Mutating an antibody Fv against a BFD-like iron-sulfur domain

The surface covered by this antibody Fv combined helices and loops, with exposed aromatic side chains beside a patch of positive charge. It belonged to a BFD-like [2Fe-2S]-binding domain-containing protein from Planctomycetota. All structures and outcomes here are computed predictions, and none has been checked by experiment.

Target: MKPDDNLCLCFHVSRRKVEQFIRVEQPRRASELSQCFGAGTGCGWCRPFLQRLFDSSQPDSESLPEPERYQSDRQDYRQQQSGER

Starting Fv: VH: QVQLRESGPGLVKPSQTLSLTCTVSGDSVSSEGVFWNWIRQRPGRGLEWIGYILSSGTTYYNPSLRSRIAISLETAKNQLSLRLSSVSAADTAIYYCARMINIEIGDSSALIFDFWGQGTLVTVSS VL: DIQMTQSPSSLSASVGDRVTITCRASHNVHNDLNWYQQKPGKAPKLLIYAASNLYSGVPSRFSGSGSRTDFTLTISSLQPEDFAAYYCQQYESPPLTFGQGTRLEIK

Backbone model:
């Protein structure tokens, strides 16, 4: 996942914006990343990845999936969410 | 067409709470992916972003005003509201509500304020 | 917070002039910068989004350029309806911040 790729697909929040928000605003908890343009408040798919960036000492070096795989896995996640009821 | 309209008292006394309502037509305040914003413009000053709220209830407030701000949604009336506590003359301004959305640019997107209310002047004076 | 500084604060120009307004960010905002026009007594209107993209319905005499920290709004041939205030605004990181504005007046 490159810096300009969307990490939160519900709100179109790029990896770069999440990293910039962490650097500039220095949130105290991962849940405060929702203040970065609503990241993590939609379908919930990106929450584990937001947590990894928040917990990392070097978020920009974290290995995250490529966009095509990320999108397809999210689509599977959303289908499982509606089916698990 | 999407329209936003601010309403509320034009005059507020110092130390009281400023309360404004924005009525939305042509869109729902519950729309996914939409940010509902308050922005103000003090006399002789530029535009100042106050905060936004999402349909989920998630808010983010300008740190300079955070301790005094509450933004909420009233979905039944298709409205958003602003409360600003402990006002002073420094809070005299034109207050705008604005819709913010993502628009796509190739593989990327931009956040824009595409619809604004006409603004309402609030004067803080004894 | 990301501070946005516009230059000049005001300028006078004649119809037909080429006008340039600049905006500088305190941090790298990449291309995440918009330009708005505001006429007296009216709400702002979007002109340019993402540094250089012309918004629908905006005349082609308006253009935007720049990246990272230095941005420019250009009006290639000033028209009477262009006398207004102009604001840059970043959306790289919250809180959202505007430049202090540039007032463009008729000479």
């Amino acid at each position: 996942m490159k810096p300009d790729d969307n990490l939160c697909l519900c709100f179109h929040v790029s990896r770069r914006k999440v990293e910039q928000f962490i650097r500039v605003e220095q949130p105290r908890r991962a849940s405060e990343l929702s203040q970065c343009f609503g990241a993590g408040t939609g379908c919930g798919w990106c929450r584990p990845f937001l947590q990894r960036l928040f917990d990392s000492s070097q978020p920009d070096s974290e290995s995250l999936p490529e966009p095509e795989r990320y999108q397809s896995d999210r689509q599977d996640y959303r289908q499982q969410q509606s089916g698990e009821r | 067409q999407v329209q936003l309209r601010e309403s509320g008292p034009g005059l507020v006394k110092p130390s009281q709470t400023l309360s404004l309502t924005c009525t939305v037509s042509g869109d729902s305040v519950s729309s996914e992916g939409v940010f509902w914003n308050w922005i103000r413009q003090r006399p002789g000053r530029g535009l100042e972003w106050i905060g936004y709220i999402l349909s989920s209830g998630t808010t983010y407030y300008n740190p300079s005003l955070r301790s005094r701000i509450a933004i909420s949604l009233e979905t039944a009336k298709n409205q958003l509201s602003l409360r600003l506590s402990s006002v002073s003359a420094a809070d005299t301004a034109i207050y705008y509500c604005a819709r913010m959305i993502n628009i796509e640019i190739g593989d990327s997107s931009a956040l824009i304020f595409d619809f604004w209310g006409q603004g309402t002047l609030v004067t803080v004076s004894s | 917070d990301i501070q946005m500084t516009q230059s000049p604060s005001s300028l006078s120009a004649s119809v037909g002039d080429r006008v340039t307004i600049t905006c500088r960010a305190s941090h790298n905002v990449h291309n995440d910068l918009n330009w708005y026009q505001q006429k007296p007594g009216k709400a702002p209107k979007l002109l340019i989004y993402a540094a250089s993209n012309l918004y629908s319905g905006v005349p082609s005499r308006f253009s935007g350029s720049g990246s990272r920290t230095d941005f420019t709004l250009t009006i290639s041939s000033l028209q009477p309806e262009d006398f207004a205030a102009y604001y840059c605004q970043q959306y790289e990181s919250p809180p959202l911040t505007f430049g202090q504005g540039t007032r463009l007046e008729i000479k």

Numbering is sequential along each chain. H: and L: mark the binder's heavy and light chains, and unprefixed residues are the target's. At the start, the heavy chain covered the loop residues Phe11, His12 and Phe37, while the light chain met the helix bearing Arg16, Lys17, Gln20 and Phe21 and also reached Phe37. Each variant was made from, and compared with, the baseline, meaning the best design up to that point.

1. L:Glu92→Thr changed a CDR-L3 residue that formed a salt bridge with Arg16 and lay against Gln20. For this variant, the predicted strength of binding shrank. Threonine still reached Gln20, but the Arg16 bridge was gone, as was the one between L:Asp32 and Lys17. This basic patch probably needs the negative charge, and the glutamate stayed.

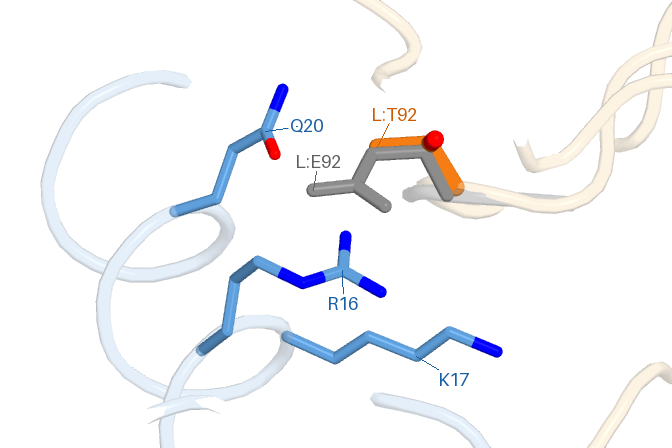
L:Glu92→Thr beside Arg16, Lys17 and Gln20, with the old side chain gray, the new one orange and target residues blue. Dashes in these pictures mark polar contacts in a single prediction; the text counts only contacts that most of the models share.

2. H:Phe35→Trp enlarged a CDR-H1 ring that rested on Phe11 and Phe37. With this mutation, binding would probably be unaffected. Tryptophan kept both contacts and hydrogen-bonded to the Phe37 backbone, and H:Met100 also reached Phe37, but H:Asn102 lost its hydrogen bond to the Phe11 backbone. Gains and losses may have cancelled, and phenylalanine was retained.

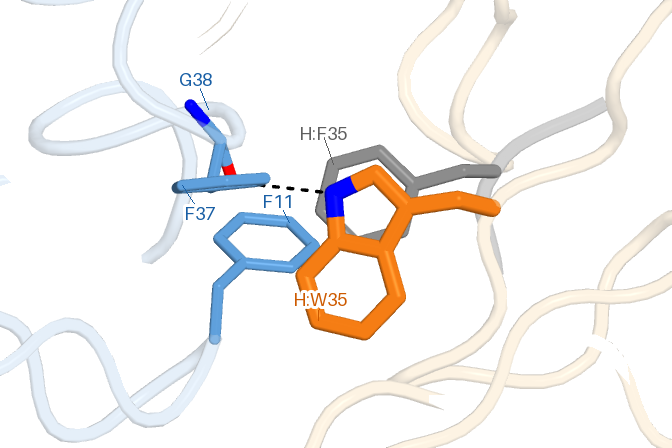
H:Phe35→Trp with Phe11, Phe37 and Gly38.

3. H:Gly33→Tyr added a side chain in CDR-H1 where glycine only grazed Phe11. The variant looked like a better binder than the baseline in the model. The tyrosine lay against Cys10 and Phe11, probably burying nonpolar loop surface that glycine had left uncovered. This became the baseline.

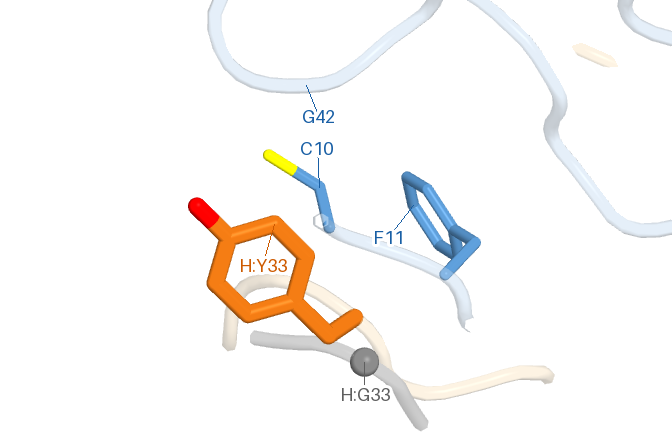
H:Gly33→Tyr with Cys10, Phe11 and Gly42.

4. H:Thr58→Ile altered a CDR-H2 residue that had started against Thr41 and now sat against Ser34. The predicted strength of binding persisted. Isoleucine made the same contact, suggesting that a small polar partner offers little to a more hydrophobic side chain. Threonine stayed.

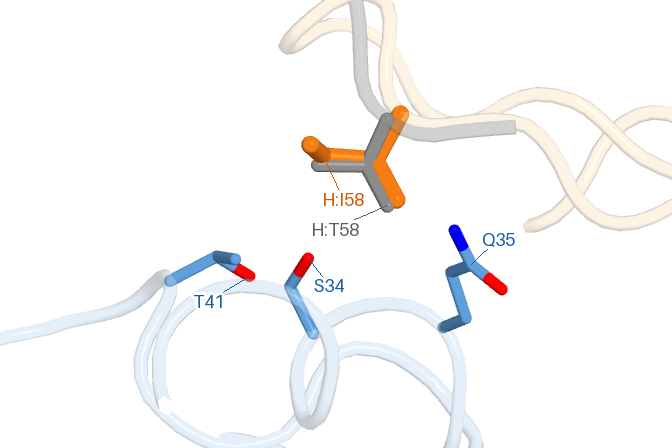
H:Thr58→Ile with Ser34, Gln35 and Thr41.

5. L:Ser93→Arg lengthened a CDR-L3 residue that only brushed Gln20 and Phe37. With this mutation, binding would probably be improved. Arginine hydrogen-bonded to Gln20 and lay along Gln20 and Val24, while L:Glu92 gained a hydrogen bond to Gln20 and H:Tyr60 reached Phe21. A long side chain with a polar tip seemed to suit this helix face, and the mutation was carried forward.

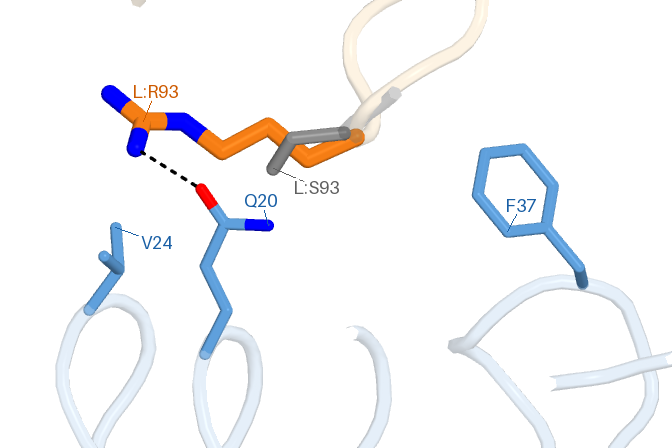
L:Ser93→Arg with Gln20, Val24 and Phe37.

6. H:Tyr33→Gly restored the original residue in place of the ring lying on Cys10 and Phe11. The modelled variant looked like a worse binder than the baseline. Glycine again scarcely reached Phe11, and L:Pro94 lost contact with Phe21. Covering this loop evidently still mattered with L:Arg93 present, so the tyrosine remained.

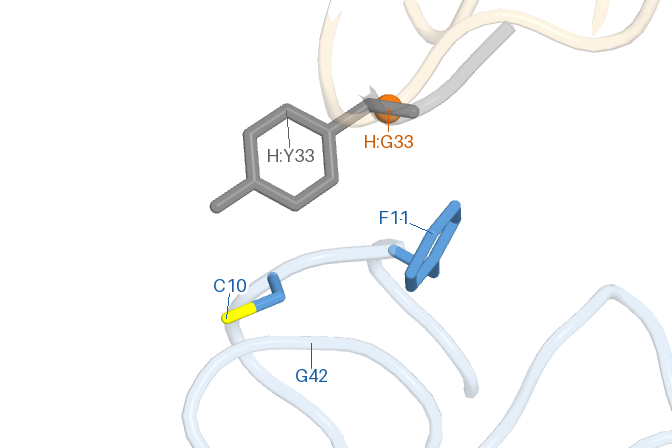
H:Tyr33→Gly with Cys10, Phe11 and Gly42.

7. L:Tyr91→Ala removed a CDR-L3 ring that had initially leaned on Lys17, although by now the residue's contact was a hydrogen bond from its own backbone to that lysine. Predicted binding strength shrank. The hydrogen bond survived, but L:Pro94 came away from Phe21. The ring may support the shape of CDR-L3, and it was kept.

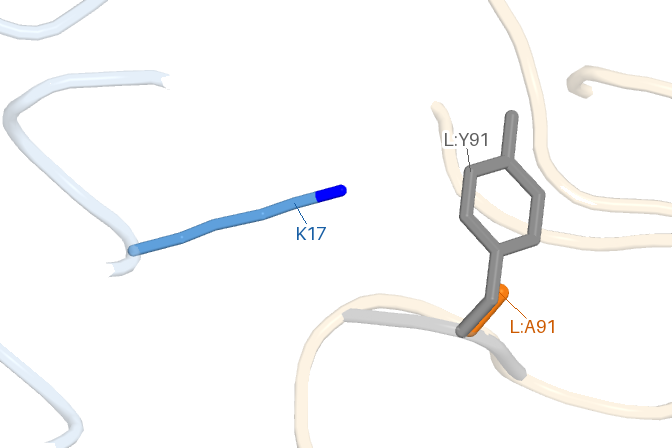
L:Tyr91→Ala with Lys17.

8. H:Tyr60→Asn shortened a CDR-H2 residue that touched Phe21, Glu25 and Gln35 and hydrogen-bonded to Glu25. Binding would probably be untouched by this mutation. Asparagine traded those contacts for a hydrogen bond to the Gln35 backbone, which may have compensated. L:Pro94 again lost Phe21, so that loss alone was unlikely to explain the previous two results. The baseline stood.

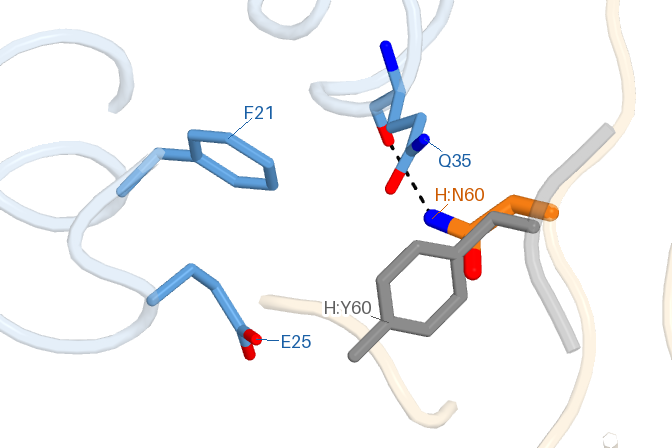
H:Tyr60→Asn with Phe21, Glu25 and Gln35.

9. L:His30→Gln replaced a CDR-L1 residue that rested against Arg16 and hydrogen-bonded to it. In the model, the variant looked like neither a better nor a worse binder than the baseline. Glutamine kept the contact without the hydrogen bond, L:Arg93 let go of Gln20, and the framework residue H:Arg66 formed a salt bridge with Glu25. These polar exchanges perhaps balanced out, and histidine stayed.

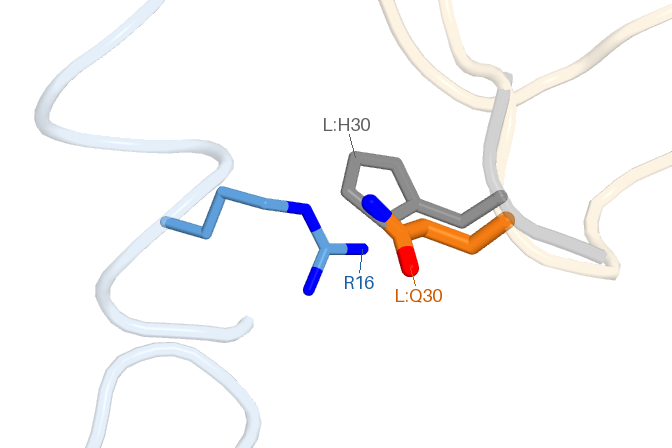
L:His30→Gln with Arg16.

10. H:Phe35→Met put a flexible side chain in place of the ring touching Phe11 and Phe37. The computed strength of binding held steady. Methionine contacted only Phe37. Taken with the tryptophan result, this suggested that several bulky hydrophobic residues could serve here. Phenylalanine was again retained.

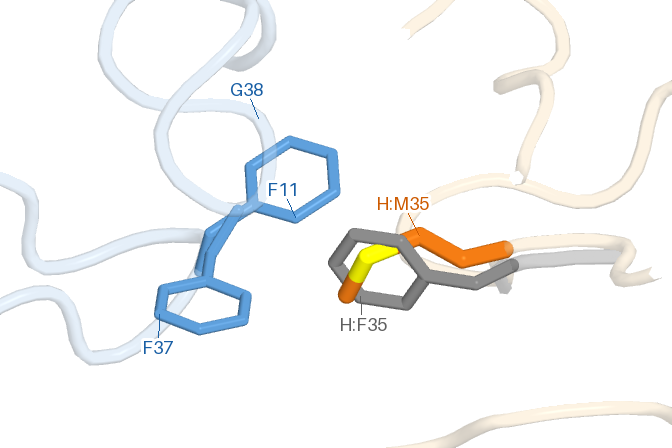
H:Phe35→Met with Phe11, Phe37 and Gly38.

11. H:Ser109→Arg introduced a long, charged side chain in CDR-H3 where serine sat against His12. With this mutation, binding would probably be compromised. Arginine gave up His12 and hydrogen-bonded to Asn6 instead. It may have been too large for the serine's place, with the new bond a poor return, and it was not adopted.

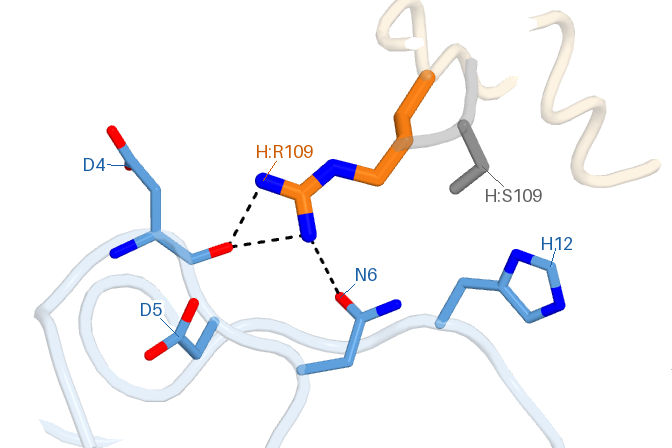
H:Ser109→Arg with Asp4, Asp5, Asn6 and His12.

12. L:Pro95→Tyr changed a CDR-L3 residue with no lasting target contact. The variant looked like a better binder than the baseline in the prediction, and took its place. Tyrosine made no lasting contact either, but L:Pro94 gained Cys36 and H:Arg66 paired with Glu25, while H:Tyr52 stopped resting on Phe37 and H:Tyr60 left Phe21. These shifts did not clearly explain the gain; replacing proline may have let the loop settle differently.

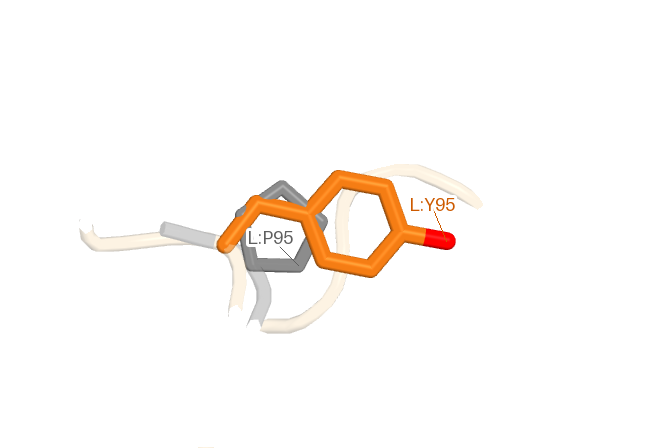
L:Pro95→Tyr, with no target residue near enough to be drawn.

13. L:Tyr91→Arg placed a positive charge on the residue whose backbone hydrogen-bonded to Lys17. Predicted binding strength shrank sharply. The complex could not be modelled with confidence, so no new contacts could be assigned. Loss of the ring, as with alanine, may have been compounded by repulsion from Lys17. Tyrosine stayed.

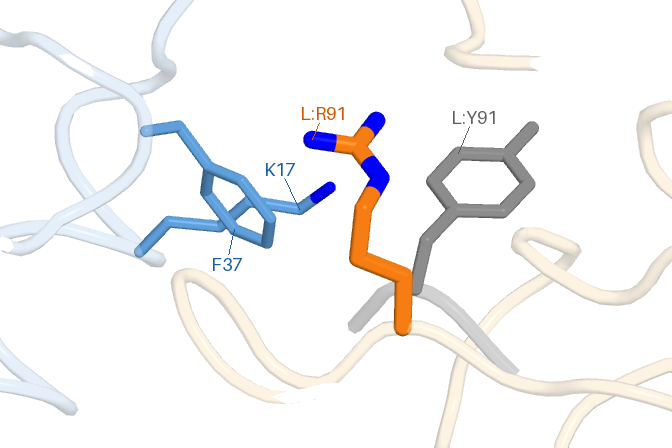
L:Tyr91→Arg laid onto the earlier design's pose, with Lys17 and Phe37.

14. L:Leu96→Asp swapped in an acid for the CDR-L3 leucine resting on Phe37. Binding would probably be severely compromised. Aspartate held no stable target contact. Glu25 lost H:Tyr60 and H:Arg66 and met L:Tyr95 instead, and the L:Glu92 backbone hydrogen-bonded to Gln20. A carboxylate is costly to bury beside a phenyl ring, which likely drove the rearrangement. Leucine was kept.

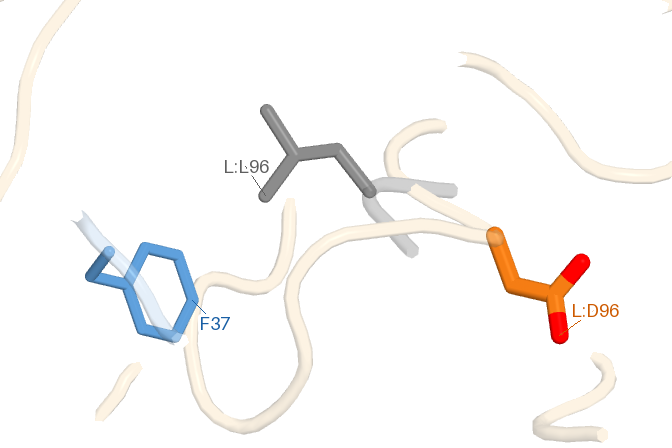
L:Leu96→Asp with Phe37.

15. H:Thr59→Ser trimmed a CDR-H2 residue in marginal contact with Gln35. The modelled variant looked no better and no worse than the baseline. Serine was equally peripheral, so the methyl group probably did little. H:Thr58 gained a hydrogen bond to Ser34, and the bridge from H:Arg66 to Glu25 disappeared. The baseline was unchanged.

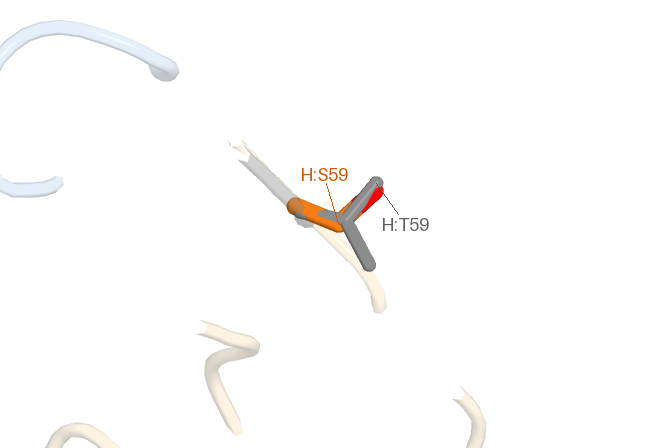
H:Thr59→Ser, with no target residue near enough to be drawn.

16. H:Glu104→Arg reversed the charge of a CDR-H3 residue lying against His12. The predicted strength of binding persisted. Arginine found no stable partner, and H:Arg66 again lost Glu25, suggesting that neither that bridge nor the glutamate's contact contributed much. The mutation was not carried forward.

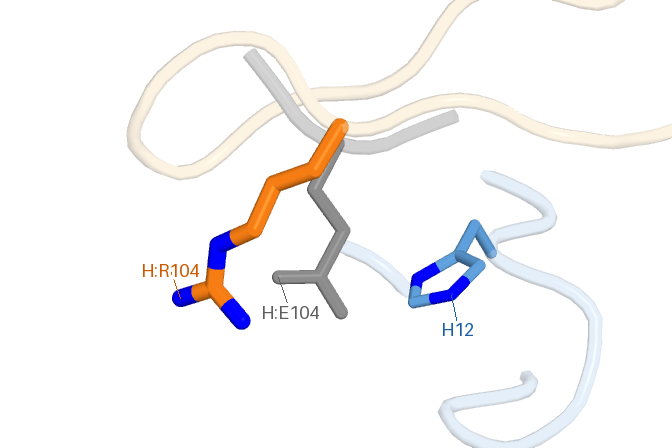
H:Glu104→Arg with His12.

The best design was variant 12, carrying H:Gly33→Tyr + L:Ser93→Arg + L:Pro95→Tyr. It was predicted to bind far better than the starting Fv, with a confidently modelled interface.

Final Fv: VH: QVQLRESGPGLVKPSQTLSLTCTVSGDSVSSEYVFWNWIRQRPGRGLEWIGYILSSGTTYYNPSLRSRIAISLETAKNQLSLRLSSVSAADTAIYYCARMINIEIGDSSALIFDFWGQGTLVTVSS VL: DIQMTQSPSSLSASVGDRVTITCRASHNVHNDLNWYQQKPGKAPKLLIYAASNLYSGVPSRFSGSGSRTDFTLTISSLQPEDFAAYYCQQYERPYLTFGQGTRLEIK

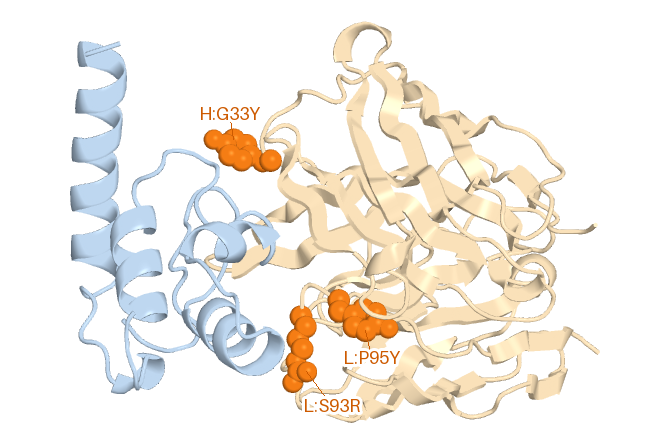
The whole final complex, with the target pale blue, the binder pale orange and side chains that differ from the start as orange spheres.

The predictions favor a binder that covers this target's exposed phenylalanines with nonpolar side chains: tyrosine at H:33 over Cys10 and Phe11, leucine at L:96 against Phe37, and a bulky hydrophobic residue at H:35. H:Tyr52 and H:Asn102 hydrogen-bonded to the target backbone and L:Pro94 met Phe21, Cys36 and Phe37, but these were never varied.

Along the helix, the predictions favor an acid at L:92 facing Arg16, with the unvaried L:Asp32 pairing with Arg16 and Lys17. They also favor arginine at L:93 to reach Gln20, despite the like charge of nearby Arg23, and tyrosines at L:91 and L:95, possibly for the shape of CDR-L3. H:58, H:59, H:60, H:104 and L:30 each tolerated the substitution tried. The changes to avoid, in these models, are stripping the side chain from H:33, removing the charge at L:92, putting arginine at H:109 and shrinking L:91, and above all placing a positive charge at L:91 near Lys17 or an acid at L:96 beside Phe37.